# Mutating a nanobody against an aminoglycoside phosphotransferase

The target is an aminoglycoside phosphotransferase from Micromonosporaceae; the sequence shown may be one domain of it.

Target sequence: MGDLAWRHFPEAREQIADLVCTELQRAIDADRTPQPVDQFEYAVHAVGPLVRELGLVDLDRDLVRRFGLFCRDLLGYTGPDAYDVSYVLGMYVLDGLDGAPVVRAIRQVDPGLIDLVRARYPGMWVEE

Starting nanobody, with each chain numbered sequentially from its first residue: EVQLVESGGGLVQAGGSLRLSCVASGIFSGLLAMAWYRQPPGNERDWVATISLSSTKFADSVKGRFTVSRDNAKNTLYLQMNSLEPEDTATYYCWDFLRDIWGQGTLVTVSS

A model of the two together, with the target as the first chain:
Amino acid sequence: MGDLAWRHFPEAREQIADLVCTELQRAIDADRTPQPVDQFEYAVHAVGPLVRELGLVDLDRDLVRRFGLFCRDLLGYTGPDAYDVSYVLGMYVLDGLDGAPVVRAIRQVDPGLIDLVRARYPGMWVEE
Amino acid sequence: EVQLVESGGGLVQAGGSLRLSCVASGIFSGLLAMAWYRQPPGNERDWVATISLSSTKFADSVKGRFTVSRDNAKNTLYLQMNSLEPEDTATYYCWDFLRDIWGQGTLVTVSS
């Protein structure tokens, strides 16, 4: 999740760097091996906050397009942690958008993403 | 897909120097945070050095002898090793924290 968020959301790079550098500092201070940042941390602190602002003031068509690419790349991932990545995306990013103006913005710009989310997460984004 | 490839290892006399390189190939999204680790023969991987945006940190055993730098235009991380000791004998690995990927390693042997 972190690498894809870094690629698609330059706006989130400062927050992503903060997550990574915080873990590195904690591990150094504790004289232990650093751990990879948890997928949940990227979702909650970098991606979710950015995407929740999409439809509040102005329609940002470019951000919606990049979010659509981000979701498709995550859901197309078939590596060992594909289930965990899909779960984190749904639970900590997509579910938080349900019933928000953001879903209306996504429907206007990328209606195919609505269909993808509904297919992969039954019961999600059923309201318009 | 990103791959990490280490190079520059070899046999060196105690007191000598080597420079290791770690080249990131594949998709260019930039280097954020990288580390050098080493695995001495028959031992676990030990942290050597970390480089992030503008910060570097070193294990106490290598402070003052090793330096880390990077060339973002080439997506390359460097480890300059000076005043090498036999205890520095290990396979050296680079690790990309953002992507959670490791290189294949390069062997450094320091003879007395």

Every structure and every effect described here was computed by a structural model, not measured, so treat them all as plausible but unverified.

1. In simulations of the complex with the target, the R99N variant was predicted to bind less favorably than the parent, meaning the best design so far, here the starting nanobody. R99 sits in CDR3, where it lay against the target's D3 and formed a salt bridge with it. The model could not place N99 with confidence. Asparagine carries no charge, so the salt bridge could not survive, though the contacts don't show whether that loss alone explains the result. The parent stayed.

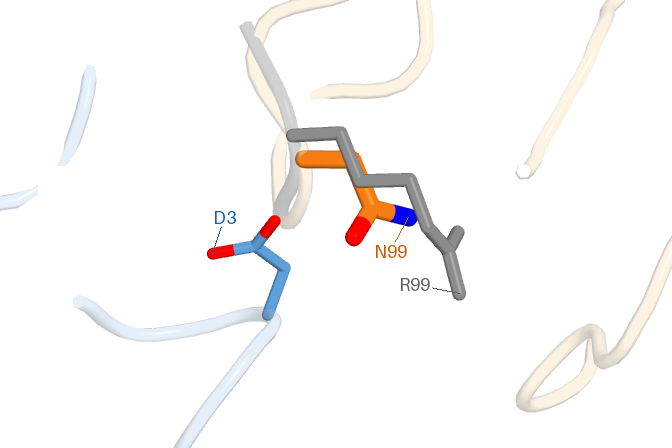
R99N beside the target's D3, with the old side chain in gray, the new one in orange and the target in blue. Dashes in these pictures mark polar contacts in a single prediction; the text follows the consensus of the predictions, so the two can differ.

2. Once A33M was made, the modelled interaction with the target was undermined. A33, in CDR1, is a small residue that made only light contact with the target's V20 and L24. M33 had no reliable position in the model. Methionine is much bulkier than alanine, and there may be little room for it here, but without a trustworthy pose that is only a guess. The parent was kept.

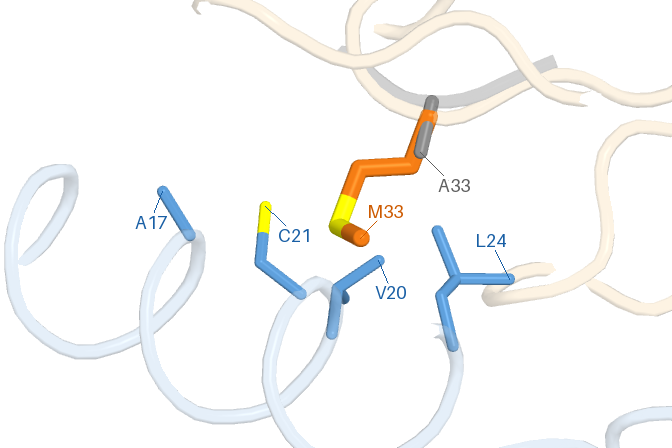
A33M laid onto the earlier design's pose, near the target's A17, V20, C21 and L24.

3. Predicted effect on affinity, L32A + R99N: detrimental. L32, in CDR1, rested against the target's W6, A17 and V20, while R99 in CDR3 held its salt bridge to the target's D3. Neither new side chain was placed confidently. Alanine offers far less greasy surface than leucine, which may have weakened the hold on that apolar patch. R99N had already ranked worse alone, however, so the share due to L32A is unknown. The parent remained the starting nanobody.

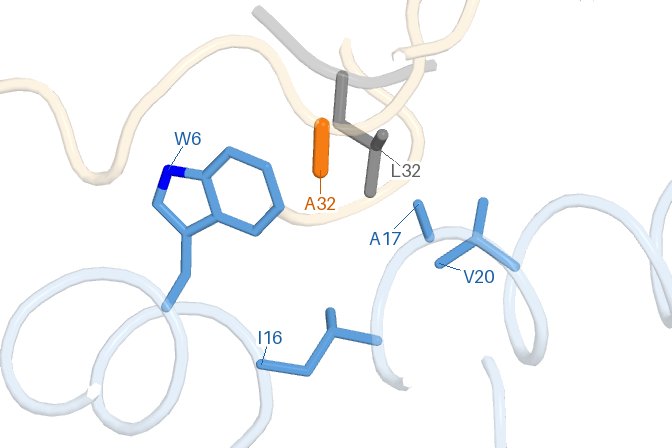
L32A near the target's W6, I16, A17 and V20.

4. So here's the deal with the S29E + L32D variant: it was predicted to bind the target worse. Both residues are in CDR1. S29 hydrogen-bonded to the target's D3 and, through its own backbone, to W6; L32 covered the target's W6, A17 and V20. The model gave no dependable position for E29 or D32. Each mutation adds a negative charge, probably a poor match for a surface that offers acidic D3 and apolar side chains. The two effects can't be separated, and neither mutation was carried forward.

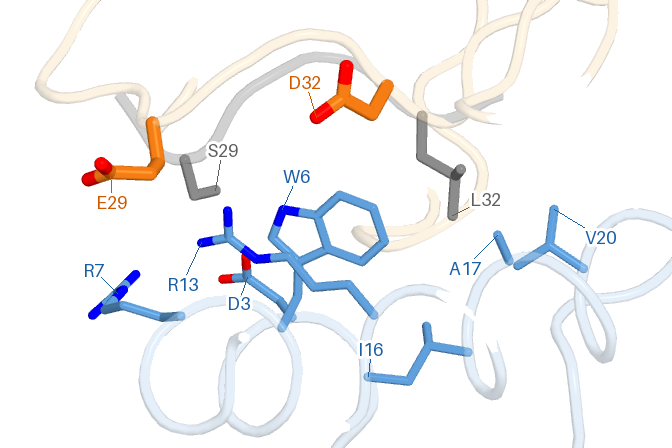
S29E and L32D near the target's D3, W6, R7, R13, I16, A17 and V20.

5. In this model, T50V + D100R appeared to leave the binder better at binding the target. T50, in CDR2, touched the target's L24; V50 touched both L24 and P34. In CDR3, D100 had only rested against the target's P36. R100 kept that contact, added Q39, hydrogen-bonded to the backbone of V37 and formed a salt bridge with D81. Swapping a negative charge for a positive one near an acidic residue is a likely source of the gain, but T50V was never tested apart from it. Elsewhere, the binder's W95 lost its contact with the target's P34. This design became the new parent.

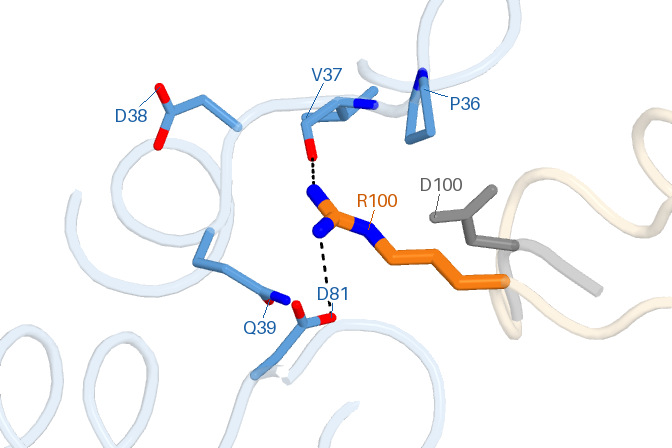
D100R near the target's P36, V37, D38, Q39 and D81.

6. Scored F97Y + R99A. Predicted verdict: gain. Both positions are in CDR3. F97 lay against the target's L24, P34 and Q35; Y97 kept all three and reached P36 as well. R99 gave up its salt bridge with the target's D3, and A99 merely touched that residue. Meanwhile the backbones of the binder's F28 and S29 gained hydrogen bonds to D3, while L98 lost W6 and Y42. Tyrosine keeps the aromatic ring and adds a polar group, which may suit this mixed surface, but the credit can't be divided. The pair was carried forward.

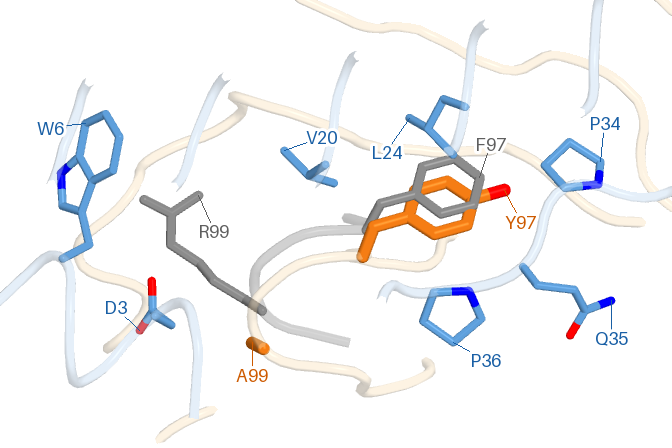
F97Y and R99A near the target's D3, W6, V20, L24, P34, Q35 and P36.

7. In simulations of the complex with the target, the S29A + L32F variant was predicted to bind far less favorably than the parent. In CDR1, S29 hydrogen-bonded to the target's D3 through both side chain and backbone, and touched W6. A29 kept only W6. F32 held L32's contacts with the target's W6 and A17 and added V20 and C21. Alanine's side chain cannot hydrogen-bond, which may have contributed, but so large a drop is not fully explained. The binder's R100 also lost its hydrogen bond to the backbone of the target's V37. The parent stayed.

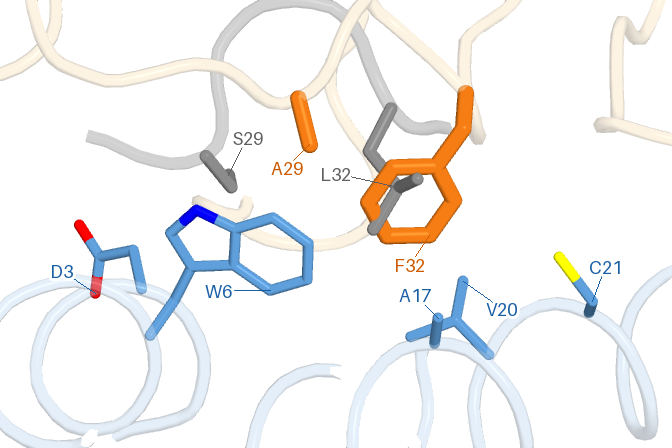
S29A and L32F near the target's D3, W6, A17, V20 and C21.

8. Once S29L + A33P was made, the predicted interaction with the target was severely undermined. In the parent's CDR1, S29 hydrogen-bonded to the target's D3 and lay against W6, while A33 touched V20. Neither L29 nor P33 had a confident position. Leucine cannot replace a serine side chain's hydrogen bond, and proline restricts the backbone, so either could have done harm. The pair doesn't reveal which mattered more, and it was dropped.

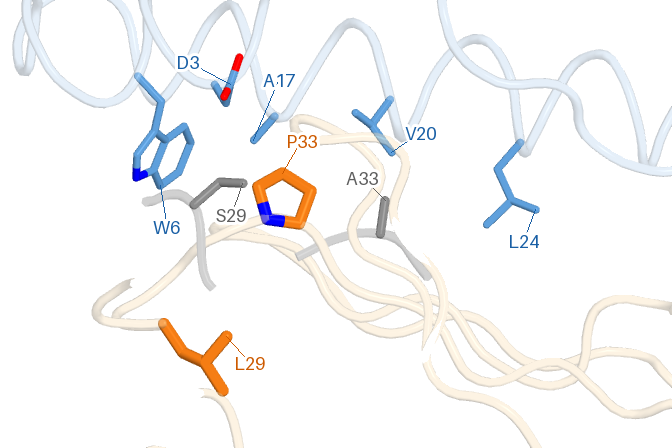
S29L and A33P near the target's D3, W6, A17, V20 and L24.

9. Predicted effect on affinity, I27M + L32S: strongly detrimental. Both positions are in CDR1. I27 made only slight contact with the target's D3, while L32 rested against the target's W6 and A17. The model settled on no clear position for M27 or S32. Serine is small and polar, so it probably serves this apolar patch less well than leucine, although the effect of I27M was not isolated. The parent was unchanged.

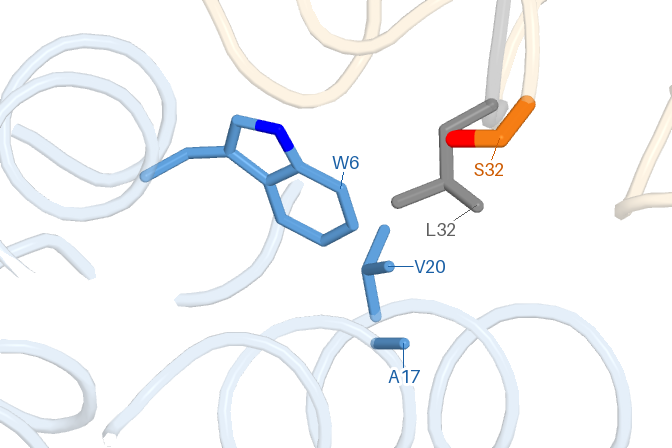
L32S laid onto the earlier design's pose, near the target's W6, A17 and V20.

10. So here's the deal with the S29L variant: it was predicted to bind the target worse. This time the mutation stood alone. S29 had hydrogen-bonded to the target's D3 through side chain and backbone; L29 only lay against D3 and W6. Leucine's side chain has no hydrogen-bonding group, a plausible reason for the loss. Regained contacts between the binder's L98 and the target's W6 and Y42 evidently did not make up for it. The parent kept S29.

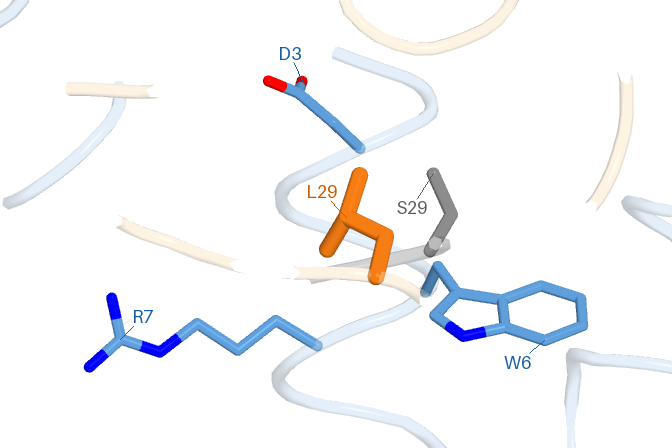
S29L near the target's D3, W6 and R7.

11. In this model, F28G + S55T appeared to leave the binder no better or worse at binding the target. F28, in CDR1, had touched the target's D3 and R7 and hydrogen-bonded to D3 through its backbone; G28 only grazed W6. In CDR2, T55 kept S55's hydrogen bond to the target's Q25 and added contact with I28. Glycine has no side chain, so some lost surface was expected. Contacts gained by T55 and by the binder's L98 may have balanced it. The parent was retained.

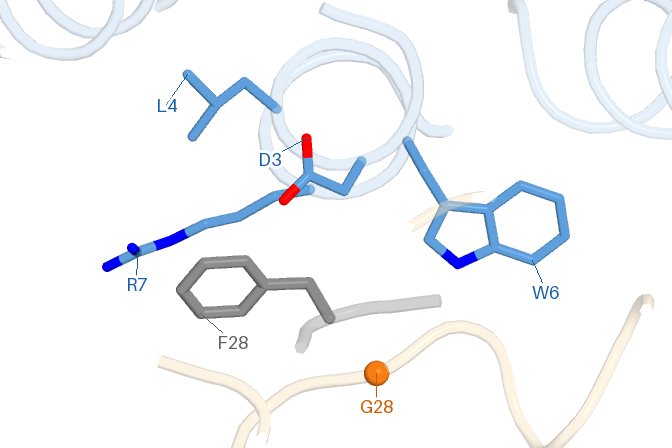
F28G near the target's D3, L4, W6 and R7.

12. Scored K57F. Predicted verdict: gain. K57, in CDR2, lay against the target's I28, and F57 covered both I28 and Q25. A large aromatic ring probably suits apolar I28 better than lysine's charged end does. The binder's W47 also gained I28, and L98 gained W6 and Y42. These came despite the loss of backbone hydrogen bonds from the binder's F28 and S29 to the target's D3. F57 was carried forward.

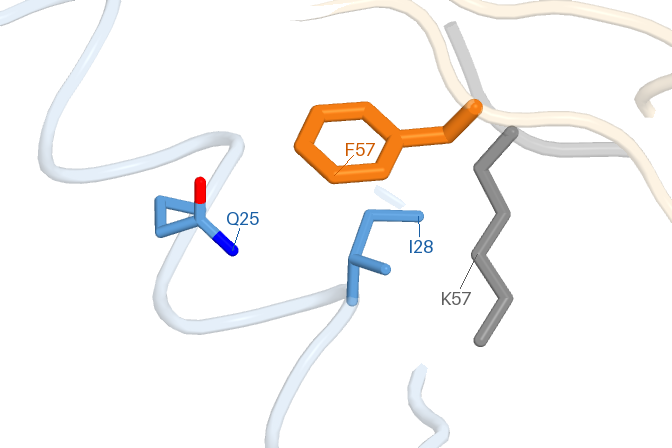
K57F near the target's Q25 and I28.

13. In simulations of the complex with the target, the F57L variant was predicted to bind less favorably than the parent. F57 had spanned the target's Q25 and I28 from CDR2; L57 reached only I28. Leucine is apolar too, but smaller and without a ring, which probably accounts for the lost coverage. The binder's L32 also lost W6 and its W47 lost I28, although backbone hydrogen bonds to the target's D3 returned. The parent kept F57.

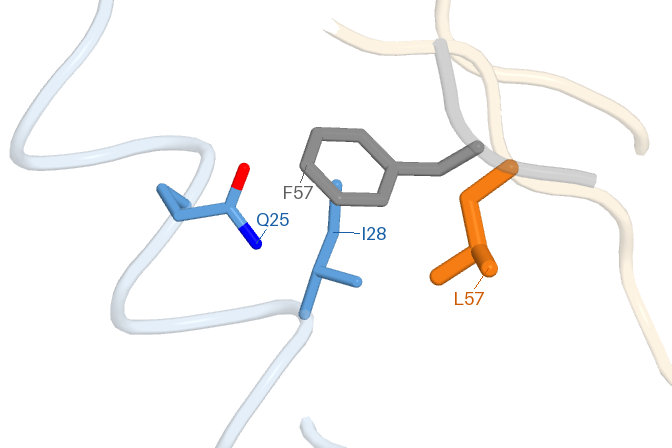
F57L near the target's Q25 and I28.

14. Once L32F was made, the predicted interaction with the target was strengthened. L32, in CDR1, had touched the target's W6, A17 and V20. F32 kept all three and added C21, which the binder's L53 now touched as well. The larger aromatic side chain likely fills this apolar patch more fully. The binder's V50 lost its contact with the target's L24, evidently a tolerable cost. F32 joined the parent.

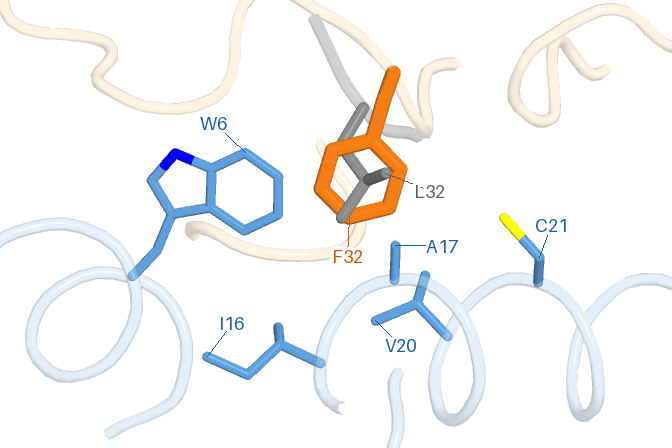
L32F near the target's W6, I16, A17, V20 and C21.

15. Predicted effect on affinity, V50T + R100Q: strongly detrimental. In CDR3, R100 had touched the target's P36 and Q39, hydrogen-bonded to the backbone of V37 and formed a salt bridge with D81. Q100 kept only P36. In CDR2, V50 lay against the target's I28, whereas T50 shifted to L24. Glutamine is uncharged and cannot form the salt bridge with D81, a likely part of the loss, though V50T may have contributed. The parent stayed.

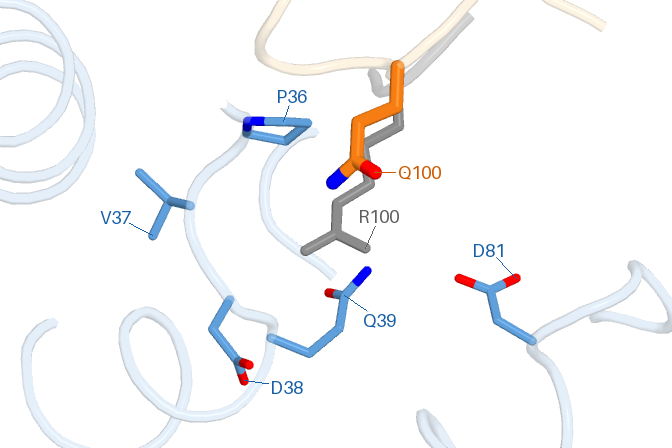
R100Q near the target's P36, V37, D38, Q39 and D81.

16. So here's the deal with the S29L + F32P variant: it was predicted to bind the target worse. Both positions are in CDR1. S29 had touched the target's W6, but L29 found no steady partner there. F32 had covered the target's W6, A17, V20 and C21, while P32 reached only W6 and A17. Proline is smaller and lacks the aromatic ring, which probably explains the reduced coverage. How much S29L added is unclear, and neither mutation was kept.

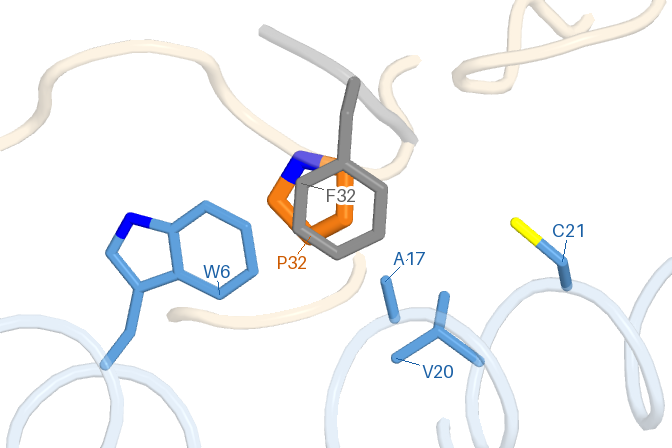
F32P near the target's W6, A17, V20 and C21.

The best design overall was the L32F variant, which also carries T50V, D100R, F97Y, R99A and K57F. It was predicted to bind far better than the starting nanobody, with a confidently modelled interface.

Final sequence: EVQLVESGGGLVQAGGSLRLSCVASGIFSGLFAMAWYRQPPGNERDWVAVISLSSTFFADSVKGRFTVSRDNAKNTLYLQMNSLEPEDTATYYCWDYLARIWGQGTLVTVSS

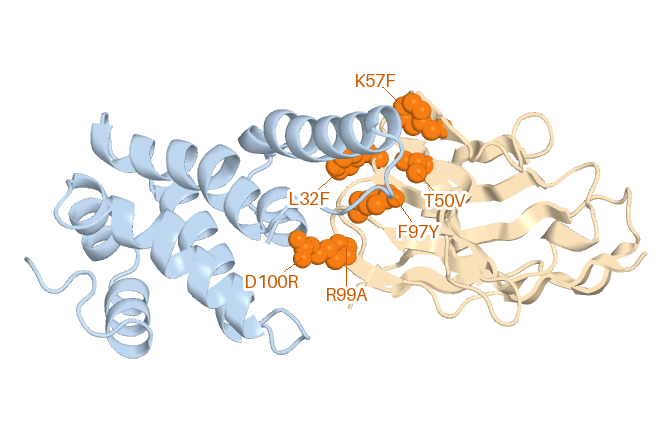
The whole final complex, with the target in pale blue, the binder in pale orange and the side chains that differ from the start as orange spheres.

## What this target wants from a binder

The predictions favor a binder that pairs broad apolar contact with one well-placed positive charge. Position 32 faces the target's W6, A17, V20 and C21 and favors a large aromatic side chain: phenylalanine helped on its own, though it lost earlier alongside S29A, while alanine, aspartate, serine and proline appeared only in losing pairs. Position 57, facing Q25 and I28, also favors phenylalanine, over both lysine and leucine.

At position 100, arginine can reach D81, Q39 and the backbone of V37. Both tests there also changed position 50, so the benefit may be shared with V50. An aromatic residue at 97 suits L24 and the proline-rich loop, though tyrosine's advantage over phenylalanine was never separated from R99A. At 99, asparagine ranked worse, yet alanine was part of a winning pair, so the salt bridge to D3 seems dispensable in that setting.

Serine is best left at 29: leucine lost on its own, and glutamate and alanine lost in pairs. Small A33 is also best kept, since methionine lost alone and proline lost alongside S29L. Position 28 may be more forgiving, as glycine was tolerated together with S55T.

What to avoid, then, is shrinking or charging position 32, adding bulk at 33, and giving up the positive charge at 100.